# Editing a nanobody against peptidase S24

Target, peptidase S24 from a Holosporales bacterium: MSDQNTPLFQSILSSSFVTKTGADSHQALDLNKLLMPHPITTFFVRVQSDAMICDNINKEDILIVDKSLTPKHNDIIIAILDGEQLVRRLIKEKDHIFLSSNGGKDLRPIEEDSDFSVWGVVTYIIHKVSS

Starting nanobody, numbered sequentially along its chain: QVQLVETGGGLVQTGGSLRLSCKASGRIDDDWHLGWFRQAPGKERDFVAKISGSDSTTTYADSVKGRFTISRDNASNMVYLLMNNLKPEDTAVYYCAALTIYRGRFSDPNNIPYWGQGTQVTVSS

In silico complex, binder last:
Amino acid sequence: MSDQNTPLFQSILSSSFVTKTGADSHQALDLNKLLMPHPITTFFVRVQSDAMICDNINKEDILIVDKSLTPKHNDIIIAILDGEQLVRRLIKEKDHIFLSSNGGKDLRPIEEDSDFSVWGVVTYIIHKVSS
Amino acid sequence: QVQLVETGGGLVQTGGSLRLSCKASGRIDDDWHLGWFRQAPGKERDFVAKISGSDSTTTYADSVKGRFTISRDNASNMVYLLMNNLKPEDTAVYYCAALTIYRGRFSDPNNIPYWGQGTQVTVSS
């Protein structure tokens, strides 16, 4: 992000490392702009499975998903495979697709005539650390 | 913005050969399957053949396997269907089709977002 809002980057750094007594605040971080550059195509998904724990995606995490993005190799995606919605890492070798889970230990090839679609690309993982 | 234009249809005798061509233009790359469907009068569009963009892997309907060959010329962005040993049942309008690798089965015509205009193939006795 280079643009127009250079103070935004400085604000982030100040907020991350400065005590609350700092008086020289920069422009506040706008999470909606950061997390949802394409708001009409952005969705939030709650993770229901531990299949991706080795990729730092825990059950109950909230995924921010953008349906407008074209997936690429190593993206985390929401896939629809034979009617089932899955969170997986996309492994693409040329035009061959594999769905990876369990840190790569489970690598499922997508056959030529599979009922496979990419529903959306995961852009952020929101993990609540404090209960 | 994908455009597909077929040529090469025509009338041919049983046992003959014909080669269809499809020029693909627009935003087509290695992540796109290209292929052919056909529609006989009164029937649905049926899958004929598919070719992958990156490694040129091919898939054929059982009814044409061994007789038809799909190929792709990367330099000209052309896709070809060589049809040998043609039979009267091959008579149909043939359509070029394009689908990304991310949007379902190529063999299901309901998944295909981009079609050519079609070219008639007629096989006579």

All structures and outcomes below were computed, and none was confirmed by experiment.

## Round 1: Ile101Met

Ile101Met improved predicted binding. In CDR3, isoleucine had rested against target Asp95 and Ile97. Methionine kept both contacts and added target Lys92, probably through its longer, flexible side chain. This design became the reference, the standard for subsequent edits.

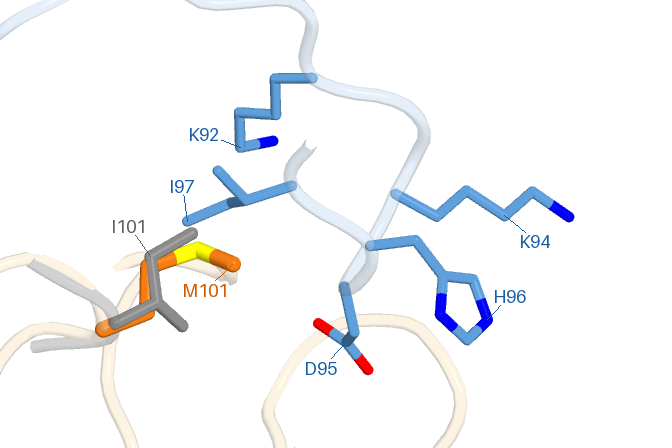
Ile101Met near target Lys92, Asp95 and Ile97, with the old side chain gray, the new one orange and target residues blue. Only one of the repeated predictions is pictured each time, with dashes for its possible hydrogen bonds; some don't hold up in repeat predictions, and the text doesn't count them.

## Round 2: Ser52Thr/Ser54Glu

Ser52Thr/Ser54Glu left predicted binding essentially unchanged. In CDR2, threonine preserved serine's hydrogen bond to target Asp95. Glu54 kept only its backbone bond to that aspartate and brought a negative charge close, at no evident net cost. The reference stayed.

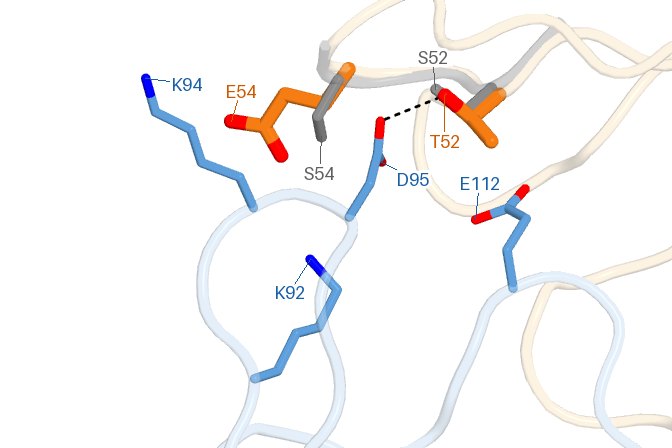
Ser52Thr/Ser54Glu beside target Lys94 and Asp95.

## Round 3: Ser52Asn/Tyr102Val

Ser52Asn/Tyr102Val greatly reduced predicted binding, and no reliable complex emerged. Binder Ser52 had bonded to target Asp95, while Tyr102 in CDR3 had lain against target Pro71, Lys92, Ile97 and Val118. Valine may be too small for that largely nonpolar patch, although either edit could have been responsible.

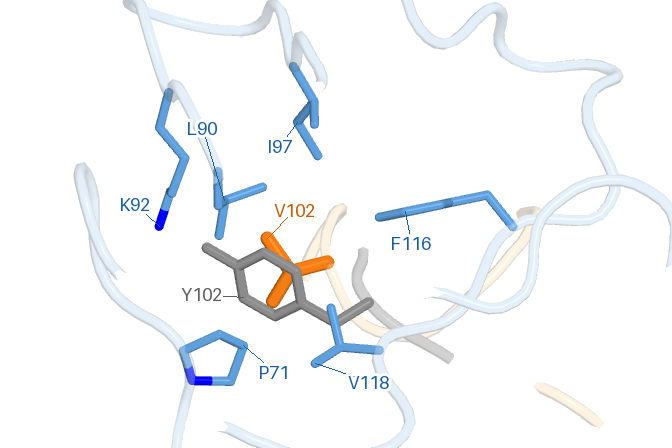
Tyr102Val among target Pro71, Ile97 and Val118.

## Round 4: Asp31His/Gly104Met

Asp31His/Gly104Met underperformed badly in silico. In CDR1, histidine gave up aspartate's salt bridge to target Lys92. In CDR3, Met104 retained glycine's backbone bond to target Phe116 and added packing on target Ile97, Ile110, Glu112 and Phe116. The lost charge pair may have outweighed this gain, but the edits were not separated.

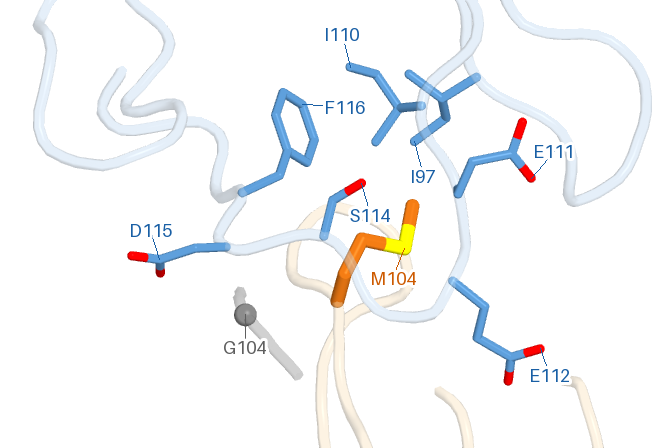
Gly104Met near target Ile110, Glu112 and Phe116.

## Round 5: Ser54Gly/Asp55Leu

With Ser54Gly/Asp55Leu, predicted binding was reduced. Gly54 lost serine's side-chain hydrogen bond to target Asp95 and its packing on target Lys94 and Asp95. Leu55 removed a like-charge pairing with that aspartate and reached target His96, but a hydrocarbon side chain may suit this charged loop poorly.

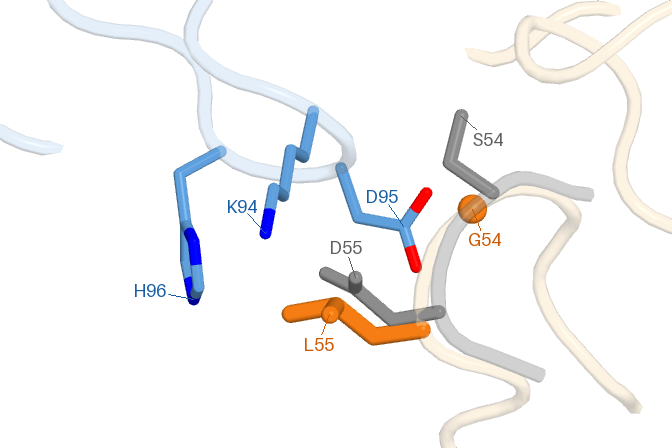
Ser54Gly/Asp55Leu beside target Lys94, Asp95 and His96.

## Round 6: Arg105His

Arg105His underperformed the reference in silico. This CDR3 arginine had stretched along target Asp113, Ser114 and Asp115, bonding to the Asp113 backbone. Histidine bonded to the Ser114 backbone instead and lost Asp115. Arginine's length and positive charge probably fit this acidic loop better.

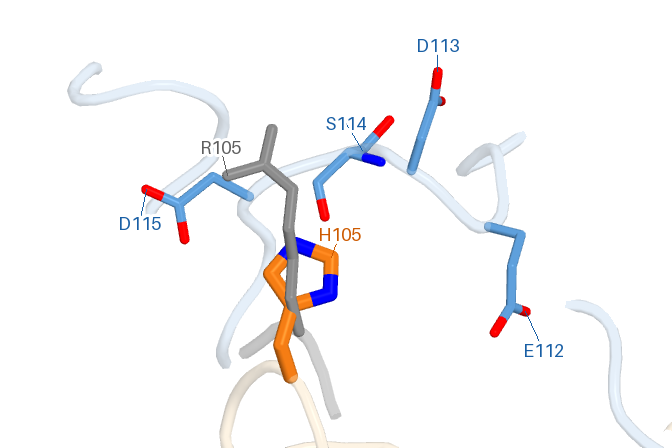
Arg105His along target Asp113, Ser114 and Asp115.

## Round 7: Asp31Glu/Tyr102Gln

Asp31Glu/Tyr102Gln sharply reduced predicted binding and left the binder's placement uncertain. Glutamate preserved the charge that had paired with target Lys92, though with a longer reach. Glutamine replaced the ring against target Pro71, Ile97 and Val118 with a polar chain, the likelier but unproven cause.

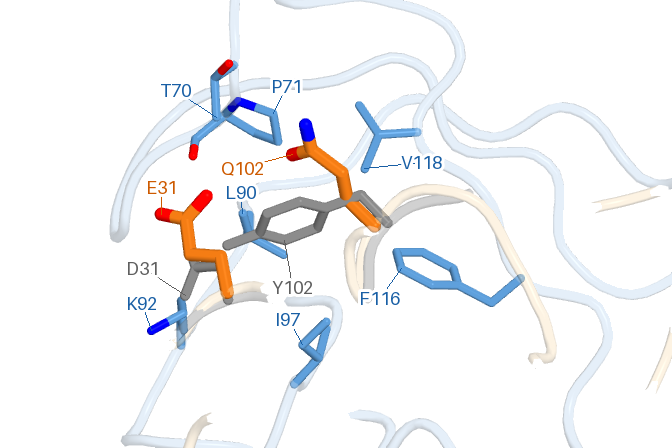
Asp31Glu/Tyr102Gln laid onto the earlier pose, near target Pro71, Lys92 and Val118.

## Round 8: Tyr102Phe/Gly104Lys

Tyr102Phe/Gly104Lys outperformed the reference in silico. Phe102 kept tyrosine's contacts and added target Leu90, suggesting that the hydroxyl was dispensable. Lys104 kept the backbone bond to target Phe116, packed against target Ile110, Glu112 and Phe116, and formed a salt bridge with Glu112. Lysine thus offered both a hydrocarbon stem and a complementary charge. Either edit may have helped, and both entered the reference.

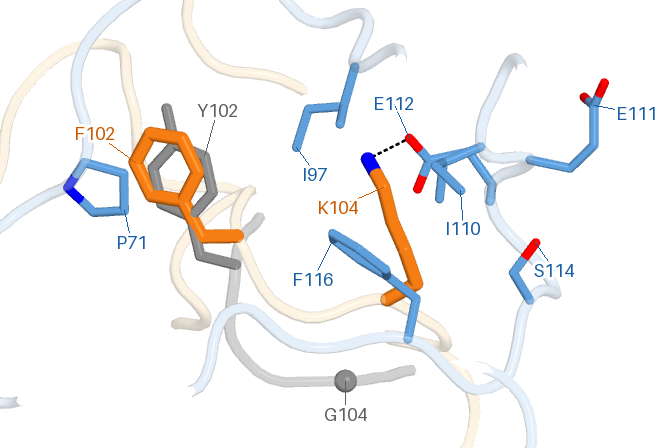
Tyr102Phe/Gly104Lys near target Pro71, Ile97, Glu112 and Phe116.

## Round 9: Ser56Asp/Thr57Leu

Predicted binding improved with Ser56Asp/Thr57Leu. In CDR2, Asp56 only grazed target Asp95, as serine had. Leu57 brushed target Asp95 and His96, where threonine had made no lasting contact. These marginal contacts did not explain the gain. Both edits were carried into the reference.

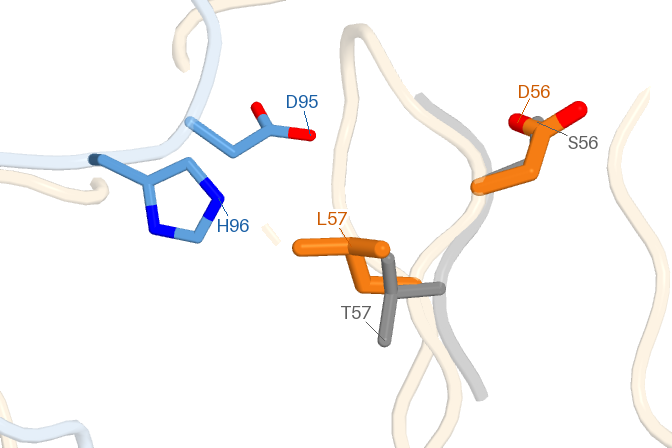
Ser56Asp/Thr57Leu near target Asp95 and His96.

## Round 10: Trp32Tyr

Trp32Tyr reduced predicted binding. Neither ring at this CDR1 position touched the target consistently, so direct contacts offered no explanation. The larger tryptophan may have supported the binder's own loops.

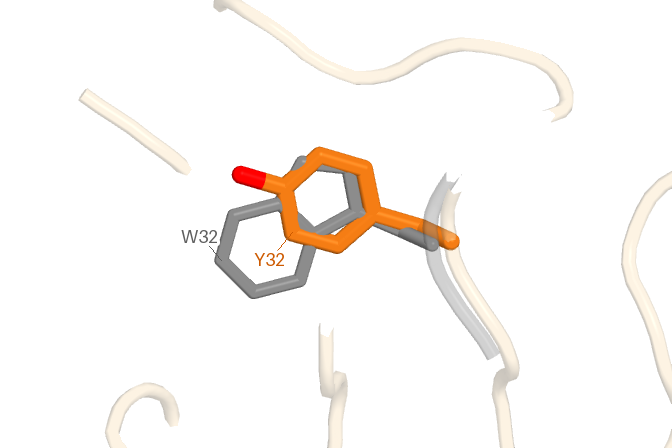
Trp32Tyr, with no target residue close enough to draw.

## Round 11: Trp32Tyr/Pro113Asp

Trp32Tyr/Pro113Asp reduced predicted binding greatly. Neither binder position held the target before or after, but binder Asp55 lost a salt bridge with target Lys94. The drop exceeded that of Trp32Tyr alone, suggesting that the rigid proline helped shape CDR3.

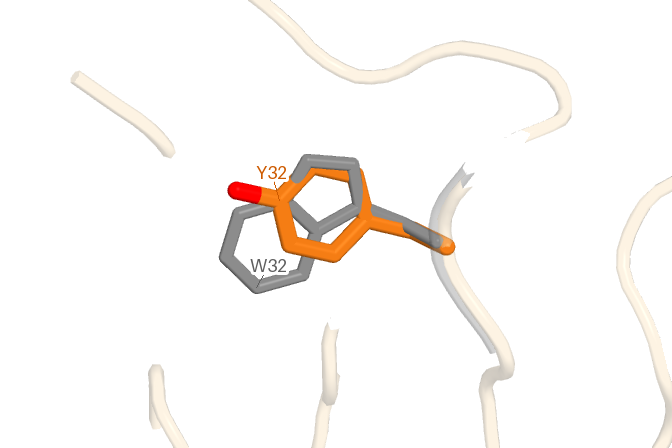
Trp32Tyr, with no target residue within drawing range.

## Round 12: Asp30Glu/Asp55Gly

Asp30Glu/Asp55Gly performed on a par with the reference in silico. In CDR1, Glu30 lost aspartate's faint contact with target Asp95. Gly55 surrendered a salt bridge to target Lys94 and a backbone bond to Asp95. Binder Asp56 took over the bridge, which may have compensated. Neither edit was kept.

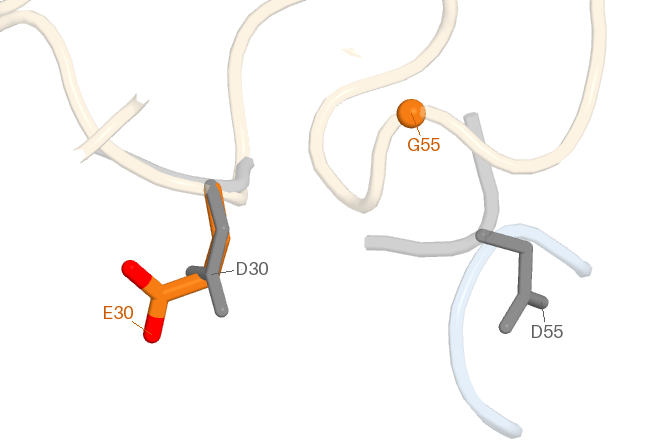
Asp30Glu/Asp55Gly, with the old binder laid onto the new pose and no target residue near enough to draw.

## Round 13: Trp32Tyr/His33Ala

Trp32Tyr/His33Ala fell far below the reference in silico. Binder position 32 again made no lasting contact, and alanine removed histidine's light touch on target Glu112. That small loss hardly explained a larger drop than with Trp32Tyr alone, so His33 may have had a structural role in CDR1.

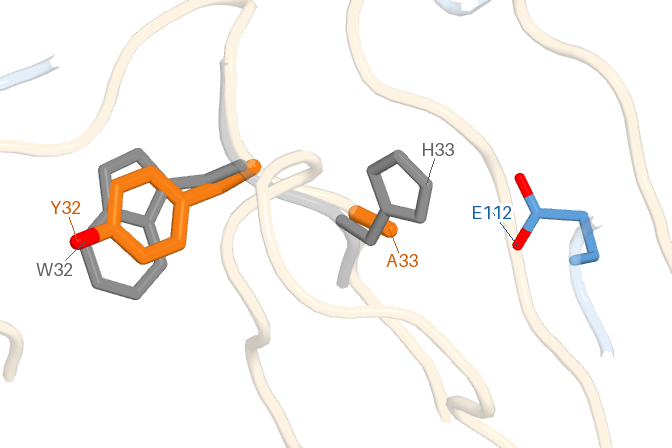
Trp32Tyr/His33Ala near target Glu112.

## Round 14: Ser54Gly/Phe102Asn

Ser54Gly/Phe102Asn severely reduced predicted binding, yielding no dependable pose. Glycine removed the hydroxyl that had bonded to target Asp95, and small, polar asparagine replaced the ring covering the target's nonpolar patch. Gly54 had still allowed a complex in round 5, which cast more suspicion on Asn102.

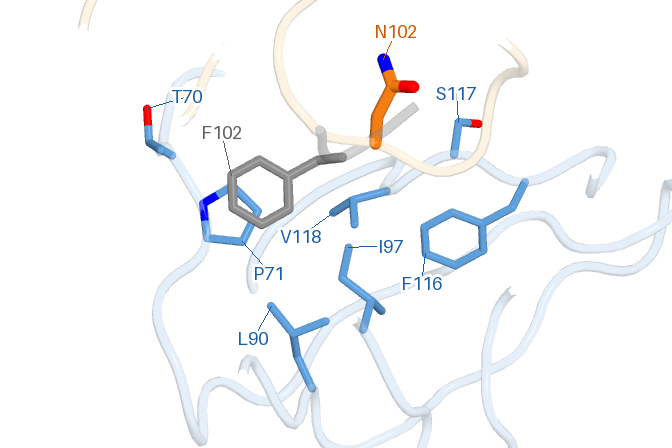
Phe102Asn laid onto the earlier pose, among target Pro71, Leu90, Ile97 and Val118.

## Round 15: Asp30Glu

Asp30Glu left predicted binding about the same. Both acids merely skimmed target Asp95, so the extra length apparently mattered little at this edge of the interface. The reference was retained.

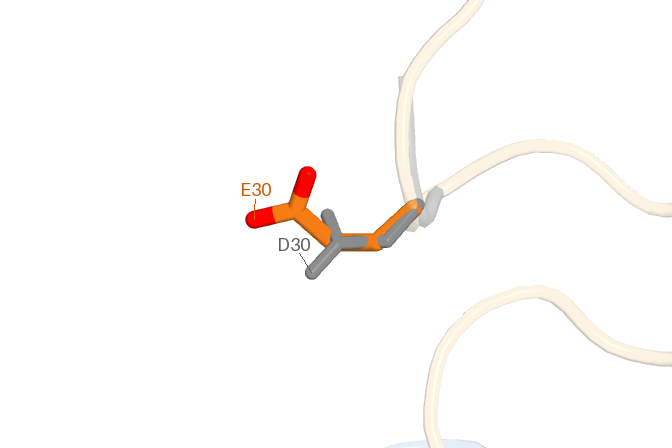
Asp30Glu, with no target residue close enough to show.

## Round 16: Lys50Tyr/Arg103Phe

Under Lys50Tyr/Arg103Phe, predicted binding was much reduced, and the complex could not be modelled reliably. Lys50 in CDR2 had formed a salt bridge with target Glu112, and Arg103 in CDR3 had leaned on target Ser117. Removing two positive charges near an acidic stretch plausibly hurt, but each edit's share was unknown.

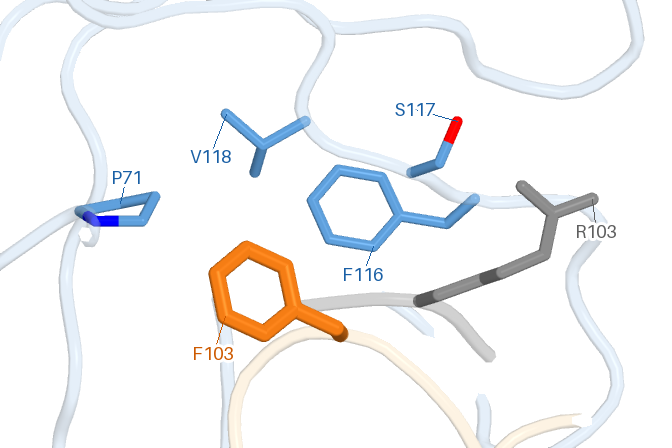
Arg103Phe near target Phe116, Ser117 and Val118.

## Round 17: Asp30Gln/Ser54Ile

Asp30Gln/Ser54Ile underperformed by a wide margin in silico, with no trustworthy binding arrangement. Binder Asp30 had been peripheral, whereas Ser54 had bonded to target Asp95. Branched, nonpolar isoleucine may have crowded that loop. Loss of the hydroxyl alone seemed insufficient, since glutamate had been tolerated there in round 2.

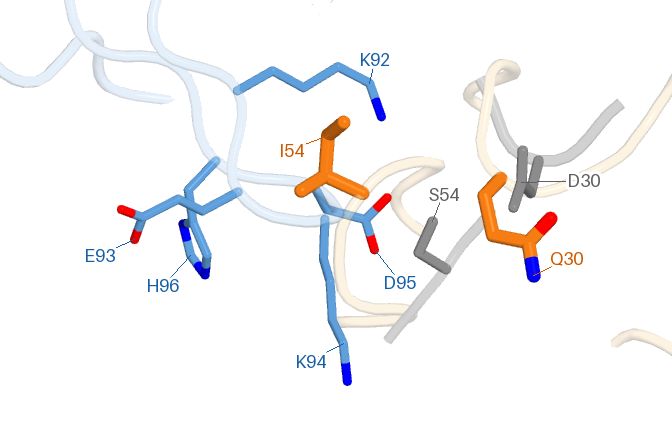
Asp30Gln/Ser54Ile laid onto the earlier pose, near target Lys94 and Asp95.

## The resulting design

The best design was the round 9 reference, carrying Ser56Asp/Thr57Leu/Ile101Met/Tyr102Phe/Gly104Lys. Its predicted binding was greatly improved over the start, and its interface was modelled with confidence.

Final sequence: QVQLVETGGGLVQTGGSLRLSCKASGRIDDDWHLGWFRQAPGKERDFVAKISGSDDLTTYADSVKGRFTISRDNASNMVYLLMNNLKPEDTAVYYCAALTMFRKRFSDPNNIPYWGQGTQVTVSS

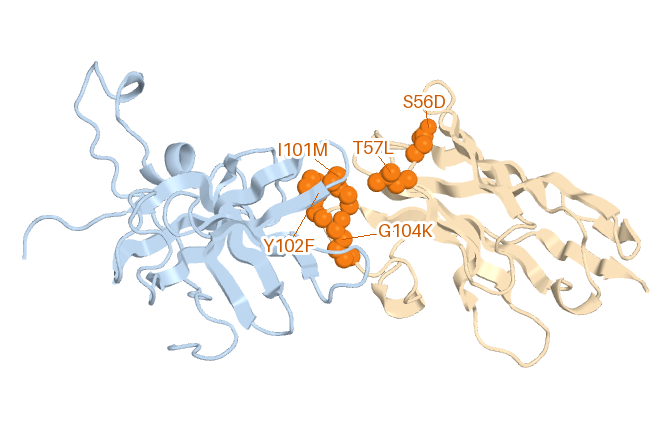
The final complex, with the target pale blue, the binder pale orange and side chains that differ from the start as orange spheres.

## What this target wants

The predictions favored a nonpolar CDR3 center: methionine at binder position 101 and an aromatic ring at 102, against the target patch of Pro71, Leu90, Ile97 and Val118. Backbone bonds from binder positions 102 and 104 to target Val118 and Phe116 anchored this segment.

Around it, they favored complementary charges: binder Lys50, Lys104 and Arg105 toward the target's acidic loop from Glu112 to Asp115, binder Asp31 toward target Lys92, and an aspartate at binder position 55 or 56 toward target Lys94. Small hydroxyl side chains at binder positions 52 and 54 suited target Asp95. Binder Asp56 and Leu57 were favored together, for unclear reasons.

The predictions disfavored histidine at binder position 105 and replacement of Trp32, His33 or Pro113, although these last three made little or no target contact. On the weaker evidence of paired edits, they also argued against losing the ring at 102, removing the charges at 31 or 50, and placing bulky nonpolar side chains at 54 or 55.